# Fitting a minibinder to a Salinispora arenicola methyltransferase

An exposed β-strand poses a double chemical problem: its backbone needs hydrogen-bond partners in the right geometry, while the nonpolar side chains around it need shelter from water. This site on a methyltransferase from Salinispora arenicola has such a strand, flanked by helices and loops that mix hydrophobic and charged residues.

Target sequence: MAGAVLDVYDFSGFGTVVDVGGGHGMLVRSILRANPGVRGTVYDLPHVVATVRDEVAASDLADRCQVVGGDFFVEVPEGGDAYVLKSVIHDWNDERSLTILRNVHRVMPADGRLLIVEPVVLPTRSLSPRPI

Starting 90-residue minibinder: MSALLERALRRFAAREAGDVDAEWEVASVELDGDGTVRVEFWNDRGGRYELAFRAPDPPDPSRDDTVIYDPERQLFIAIVRKSFLARLIR

Folding the sequences together gives this model.
């Protein structure tokens, strides 16, 4: 998962990356390890991130990674230059997904980026170029 | 595929095809043996557009939006600027 994102996108130009609904923060922690100048935030419900605080505090990322508890249907933390939604949008219907996206949009800087990462199983078909 | 991801792909196709007012829909999604994903879009006025993608090498940071598919991990990665997100959530 994290390897695929890092293979296609260079985070080194950002100050702070916020992992919205990040769970245990595996993606943003991988981003930080690959990009020493970048700070990170793991954002998820308080009970989800409770053990992540201890993991981060015990790690070499303690000075660059913070863990914030909250509800992304209510708010998303300010201060990110890049925001990531990995495997979040697929859990929700369109209306609730739009609420999450509006909350991210509200806090994004003008030159910011949002990365949406979703598992998608595509149908298998014969391998031919598509004519018009 | 999540409905929101499909909406993002339809808006991307409309922008690339230059017809943002048409009602675009996904007609087919195919995975080629070389890892290229081909998404065919059709609209209500007979317009057609094909998007073919795999992970860019290198990524193009000058674009407002980029859609990448990783076939090995079966992941779509959409990278969007604030201005594109504003249009997506309207």
């Amino acid at each position: 998962m994290a390897g695929a994102v890092l293979d296609v996108y260079d985070f080194s130009g950002f100050g702070t990356v916020v992992d919205v609904g990040g769970g245990h923060g595996m993606l943003v922690r991988s981003i930080l390890r690959a990009n020493p100048g970048v700070r990170g935030t793991v954002y998820d419900l308080p009970h989800v991130v409770a053990t992540v605080r201890d993991e981060v505090a015990a790690s070499d990322l303690a000075d660059r990674c913070q863990v914030v508890g909250g509800d992304f249907f209510v708010e998303v933390p300010e201060g990110g230059d890049a925001y990531v939604l990995k495997s979040v949008i697929h859990d929700w219907n369109d209306e609730r997904s739009l609420t999450i996206l509006r909350n991210v949009h509200r806090v994004m800087p003008a030159d910011g980026r949002l990365l949406i990462v979703e598992p998608v199983v595509l149908p298998t078909r014969s391998l031919s170029p598509r004519p018009i | 595929m999540s409905a929101l991801l499909e909406r993002a792909l339809r808006r991307f196709a409309a922008r690339e095809a230059g017809d943002v007012d048409a009602e675009w829909e996904v007609a087919s999604v195919e995975l080629d043996g070389d890892g290229t994903v081909r998404v065919e879009f059709w609209n209500d006025r007979g317009g057609r557009y094909e998007l073919a993608f795999r992970a860019p090498d290198p990524p193009d940071p000058s674009r407002d939006d980029t859609v990448i598919y990783d076939p090995e991990r079966q992941l779509f990665i959409a990278i969007v600027r604030k201005s594109f997100l504003a249009r997506l959530i309207r």

All structures and binding changes here are computed predictions, not measurements.

At the start, binder residues 74 to 80 pair with the target's backbone from L114 to V120. Both binder helices lean on the target helix bearing L101, and the binder's first strand meets the target loop from L122 to R125. Each candidate adds mutations to the baseline, the best binder so far.

## 1. A3Q and A55L

Is the candidate with A3Q and A55L predicted to bind more tightly than the baseline? No, predicted binding is essentially unchanged, and the baseline stays.

In the binder's first helix, A3 only grazes target D94, and glutamine finds no lasting partner. Loop position 55 has none as either alanine or leucine. Binder V37 loses contact with target L122, apparently at little cost.

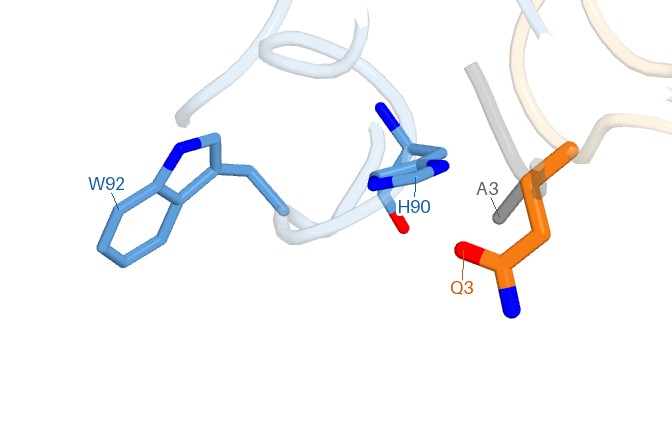
A3Q near target H90 and W92, with the old binder overlaid on the new pose, the old side chain gray, the new one orange and target residues blue. The close-ups each come from a single predicted structure, whose polar contacts are dashed; the text counts only contacts that most of the models share.

## 2. L31M and K82I

Do L31M and K82I strengthen or weaken the modelled complex? They weaken it, and both are dropped.

Binder K82, in the second helix, lies against target H105 and M108 and hydrogen-bonds to their backbone. Isoleucine keeps the packing and reaches target A110, but its side chain cannot donate hydrogen bonds. In the first strand, methionine gives up a faint contact with target P123. The missing bonds are a plausible cause, though neither mutation is tested alone.

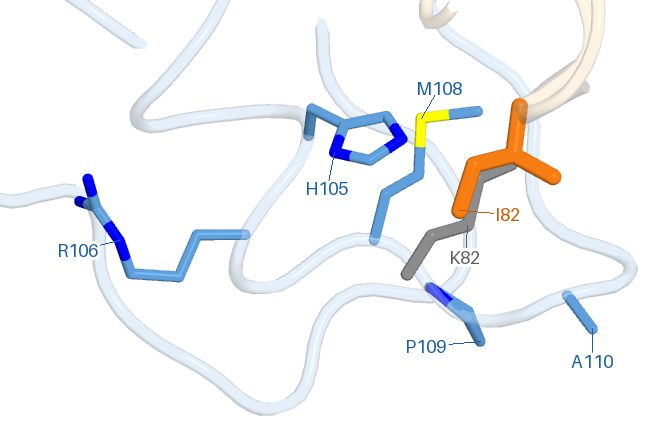
K82I beside target H105, M108 and A110.

## 3. V29A and I68F

How do V29A and I68F change affinity for the target? They are predicted to raise it, and this candidate becomes the baseline.

Alanine loosens the first strand's contact with target L122 and P123, while phenylalanine in the fourth strand rests on target V8, as isoleucine does. Elsewhere, binder L31 gains a backbone hydrogen bond with target R125, binder S2 bonds to target E118, and binder Q74 meets target V121. A smaller residue 29 may let the target loop settle along the strand, but the credit belongs to the pair.

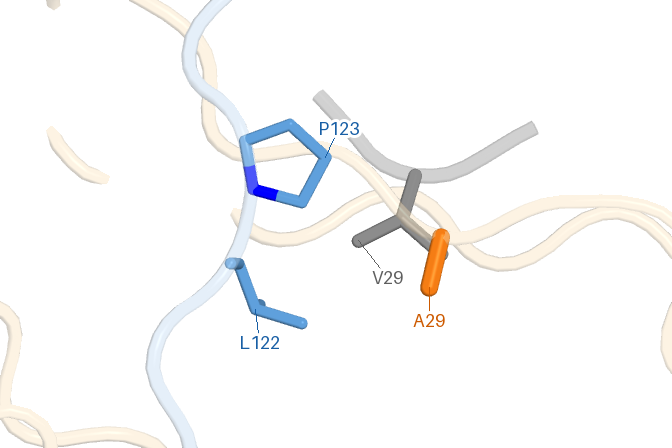
V29A beside target L122 and P123.

## 4. D32H and R81I

True or false: the candidate with D32H and R81I is expected to bind less tightly than the baseline. True, so neither mutation is kept.

Histidine in the first strand makes fuller contact with target R125 than aspartate does, and isoleucine in the pairing strand preserves arginine's contact with target R113. These contacts do not explain the loss, although removing a negative charge near target R125 may contribute.

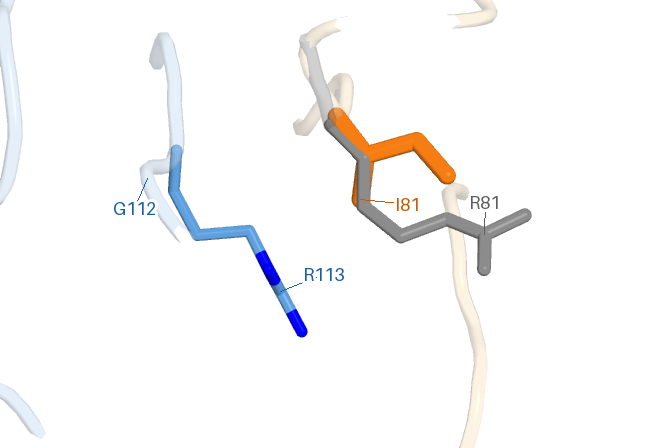
R81I beside target G112 and R113.

## 5. A8V

Would A8V make the binder hold the target any differently? Yes, it is predicted to bind more strongly, and A8V joins the baseline.

Alanine at this first-helix position makes no persistent target contact, whereas valine just reaches I116 on the target's strand. As the only mutation, it earns the credit. A little more nonpolar bulk may improve the fit between helix and strand, though so light a contact is only a partial explanation.

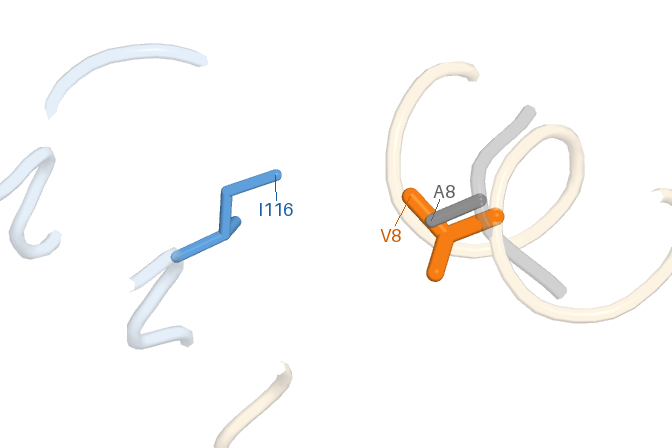
A8V beside target I116.

## 6. L4F and Y69Q

Is the candidate with L4F and Y69Q going to bind worse? Yes, far worse in the prediction, and the baseline stands.

Phenylalanine in the first helix retains leucine's contacts with target I89 and L101 and adds target I116. In the fourth strand, binder Y69 hydrogen-bonds to the backbone of target V120 and covers target L122; glutamine does neither and merely brushes V120. The backbone bond between binder L31 and target P123 also disappears. Losing tyrosine probably loosens the hold on this loop, though crowding by phenylalanine remains possible.

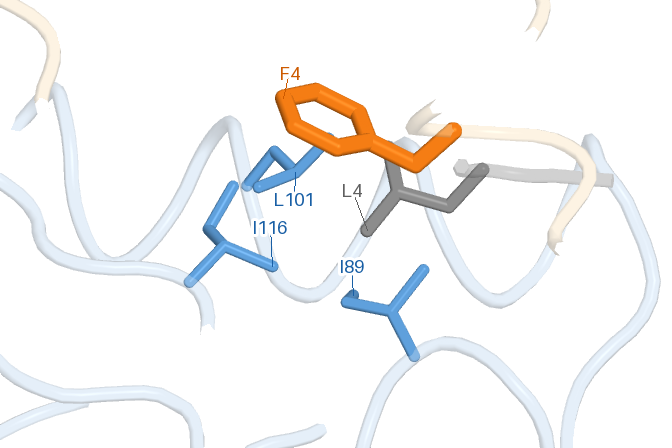
L4F among target I89, L101 and I116.

## 7. M1I and K82R

Does the candidate with M1I and K82R bind more tightly than the baseline? No, its computed binding is weaker, and it is set aside.

Isoleucine at the binder's N-terminus firms up a marginal contact with target V120. Arginine reproduces lysine's packing and hydrogen bonds at target H105 and M108. Binder Y69 gains packing against target V120, while binder Q74 loses target V121. These small exchanges reveal no clear cause.

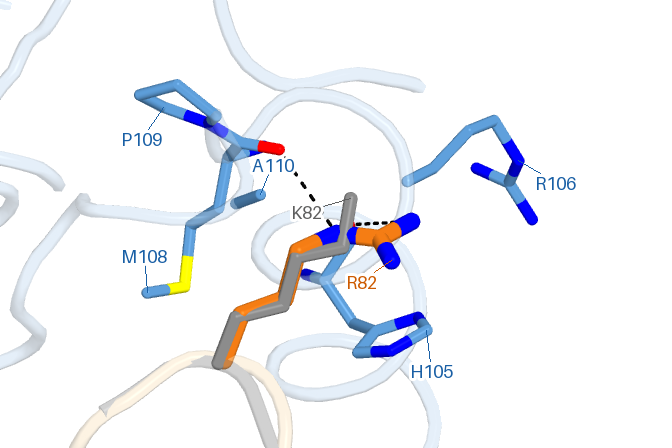
K82R beside target H105, R106 and M108.

## 8. L31R

Does L31R strengthen or weaken the complex? It is predicted to weaken it, so leucine stays.

Arginine maintains the backbone hydrogen bonds to target P123 and R125 and adds contact with target L122. It also brings a positive charge near target R125, and repulsion or the cost of partly burying that charge may outweigh the extra packing.

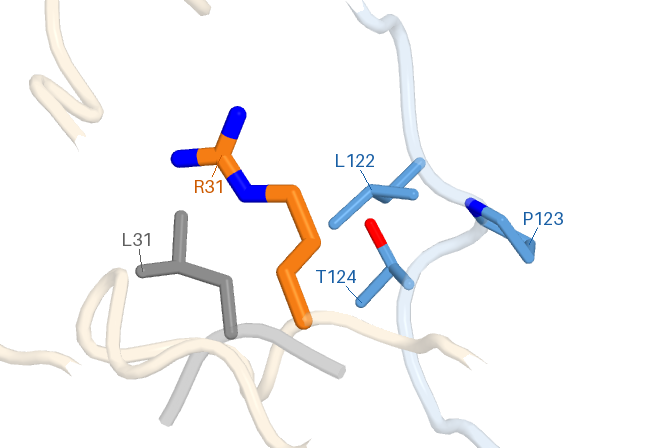
L31R beside target L122, P123 and T124.

## 9. A78F and L85W

What do A78F and L85W do to affinity? They lower the predicted affinity, and neither is carried forward.

Position 78, in the pairing strand, keeps its backbone bond with target I116 and now also presses a ring against it. In the second helix, tryptophan touches target L101, H105 and L114, as leucine does, plus target V104 and M108. One or both large rings may strain an already close fit; more contact need not mean better contact.

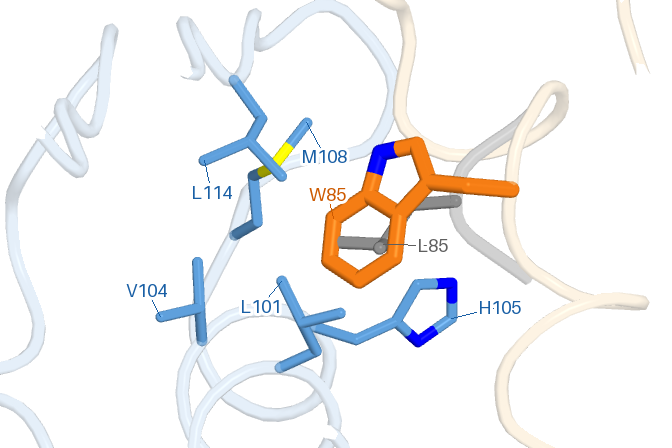
L85W among target L101, V104, H105, M108 and L114.

## 10. F68L

True or false: the F68L candidate binds less tightly than the baseline. False; modelled binding is roughly equal, and the baseline keeps phenylalanine.

Both side chains sit against target V8. This nonpolar contact appears not to need an aromatic ring.

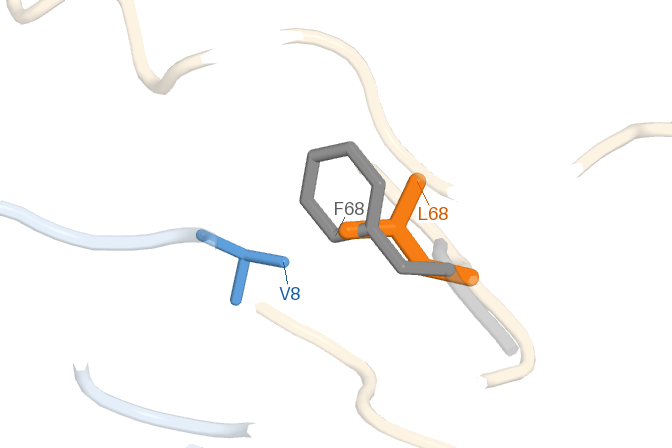
F68L beside target V8.

## 11. L31Y

Would L31Y leave binding any different from the baseline's? No, the prediction is essentially the same, and the mutation is not adopted.

Tyrosine preserves the backbone bonds to target P123 and R125, and binder Y69 gains a hydrogen bond to the backbone of target L122. Since a large neutral residue is tolerated here, charge seems likelier than size to explain the L31R result.

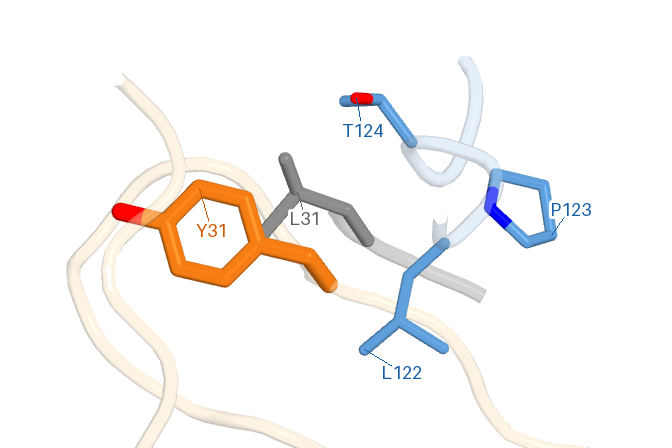
L31Y beside target L122, P123 and T124.

## 12. M1F and L31F

Is the candidate with M1F and L31F expected to bind worse? Yes, worse, so the baseline is unchanged.

Where binder M1 skims target V120, phenylalanine lies against both V120 and L122. The ring at position 31 also meets target L122, with the backbone bonds intact. The tolerance for tyrosine at 31 casts suspicion on M1F, or on two rings competing for space, but neither idea is tested separately.

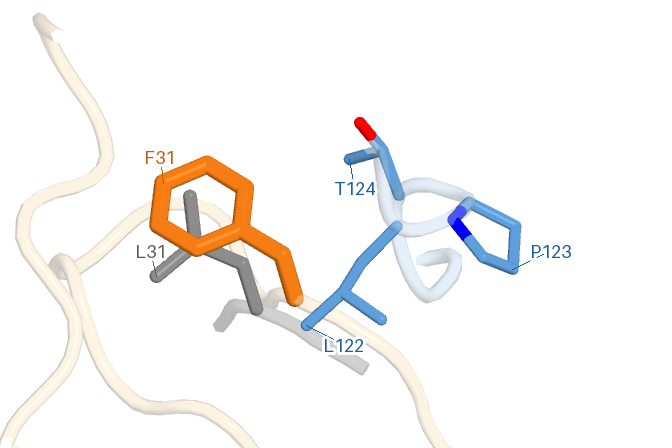
L31F beside target L122, P123 and T124.

## 13. Y69H and R73K

Does the candidate with Y69H and R73K bind more tightly than the baseline? No, predicted binding is far weaker, and both mutations are discarded.

Like glutamine, histidine at 69 loses the hydrogen bond to target V120 and the packing against target L122, and binder L31 again loses its bond to target P123. In the binder loop at 73, lysine still touches target A4 but lacks arginine's contact with target G3 and salt bridge with target D7. Either mutation could hurt, though the repeated pattern implicates the loss of tyrosine.

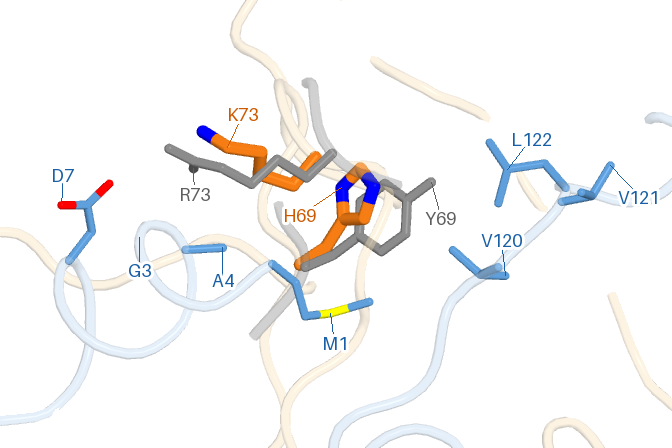
R73K and Y69H with target G3, A4, D7, V120 and L122.

## 14. L4I and E30L

Do L4I and E30L strengthen or weaken the modelled complex? They do neither, and the baseline remains.

Isoleucine keeps the first helix against target I89 and L101 and adds target S97 and L98. Leucine in the first strand retains glutamate's contact with target R125 and adds target P123. The wider packing brings no evident net benefit.

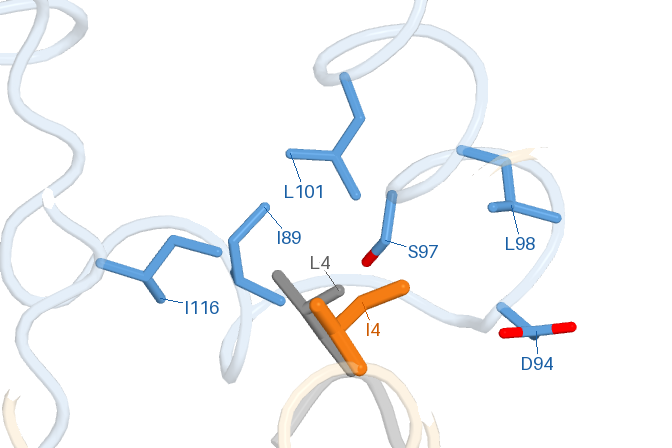
L4I among target I89, S97, L98 and L101.

## 15. R63E

How does R63E change affinity? It is predicted to leave it about the same, so arginine stays.

This binder loop residue goes from glancing contact with target R113 to a hydrogen bond with it involving the backbone. An opposite charge might look attractive, but charge pairing in a loop open to water often yields little.

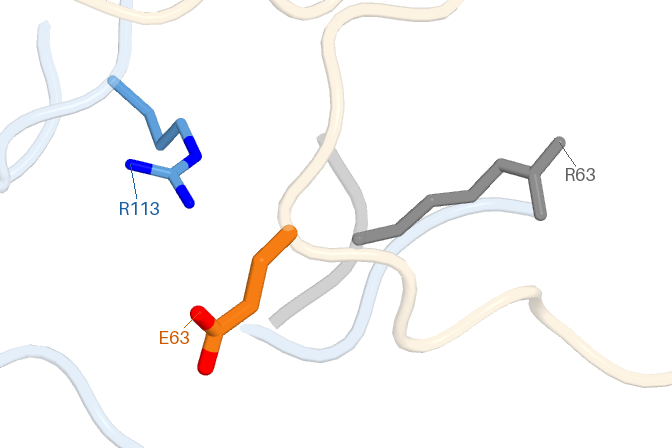
R63E beside target R113.

## 16. P61D and V80L

True or false: the candidate with P61D and V80L binds less tightly than the baseline. False; it is predicted to bind more tightly and becomes the baseline.

Aspartate keeps proline's contact with target D10, despite their like charges. In the same loop, binder D60 gains backbone hydrogen bonds with target V8 and D10, and binder S62 bonds to target Y9. Leucine at 80 retains the backbone bond with target L114 but loses valine's packing there. Removing proline's rigid ring may free the loop to pair with the target, although the two mutations are not separated.

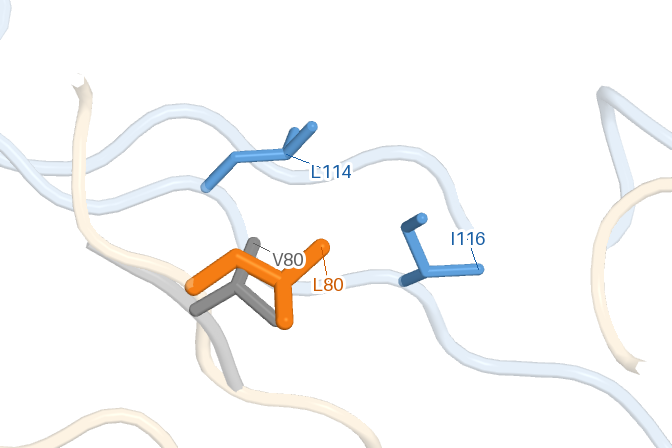
V80L beside target L114 and I116.

## What this target wants from a binder

The best design is candidate 16, which carries A8V, V29A, P61D, I68F and V80L. It is predicted to bind far better than the start, with a confidently modelled interface.

Final sequence: MSALLERVLRRFAAREAGDVDAEWEVASAELDGDGTVRVEFWNDRGGRYELAFRAPDPPDDSRDDTVFYDPERQLFIAILRKSFLARLIR

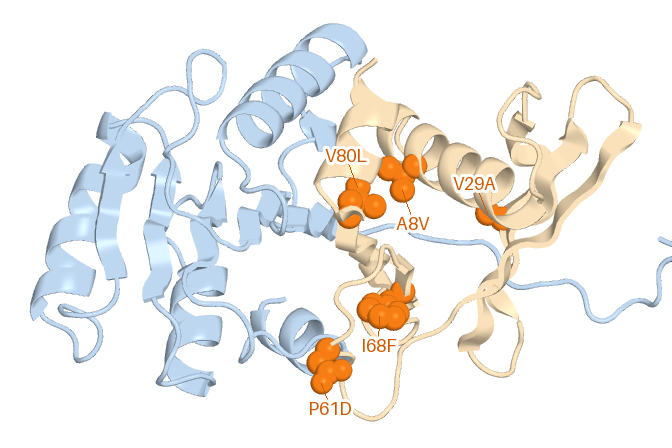
The final complex, with the target pale blue, the binder pale orange and side chains that differ from the start as orange spheres.

The predictions favor extensive backbone pairing. Binder positions 74, 76, 78 and 80 follow the target's strand, position 31 pairs with target P123 and R125, and position 60 pairs with target V8 and D10. Medium-sized nonpolar side chains at binder positions 4, 75, 77, 79, 85 and 89 cover the surrounding hydrophobic surface. Valine is favored over alanine at binder position 8, while V29A with I68F, and P61D with V80L, are supported only as pairs.

They also favor keeping the binder's Y69 for its ring and hydrogen bond, K82 for its bonds to the target backbone, and R73 for its salt bridge, although this evidence comes from double mutants. They argue against arginine at binder position 31, the D32H and R81I combination, and paired aromatic substitutions at 1 and 31 or at 78 and 85. Above all, they favor preserving and extending the hydrogen-bonded edges over simply adding bulk.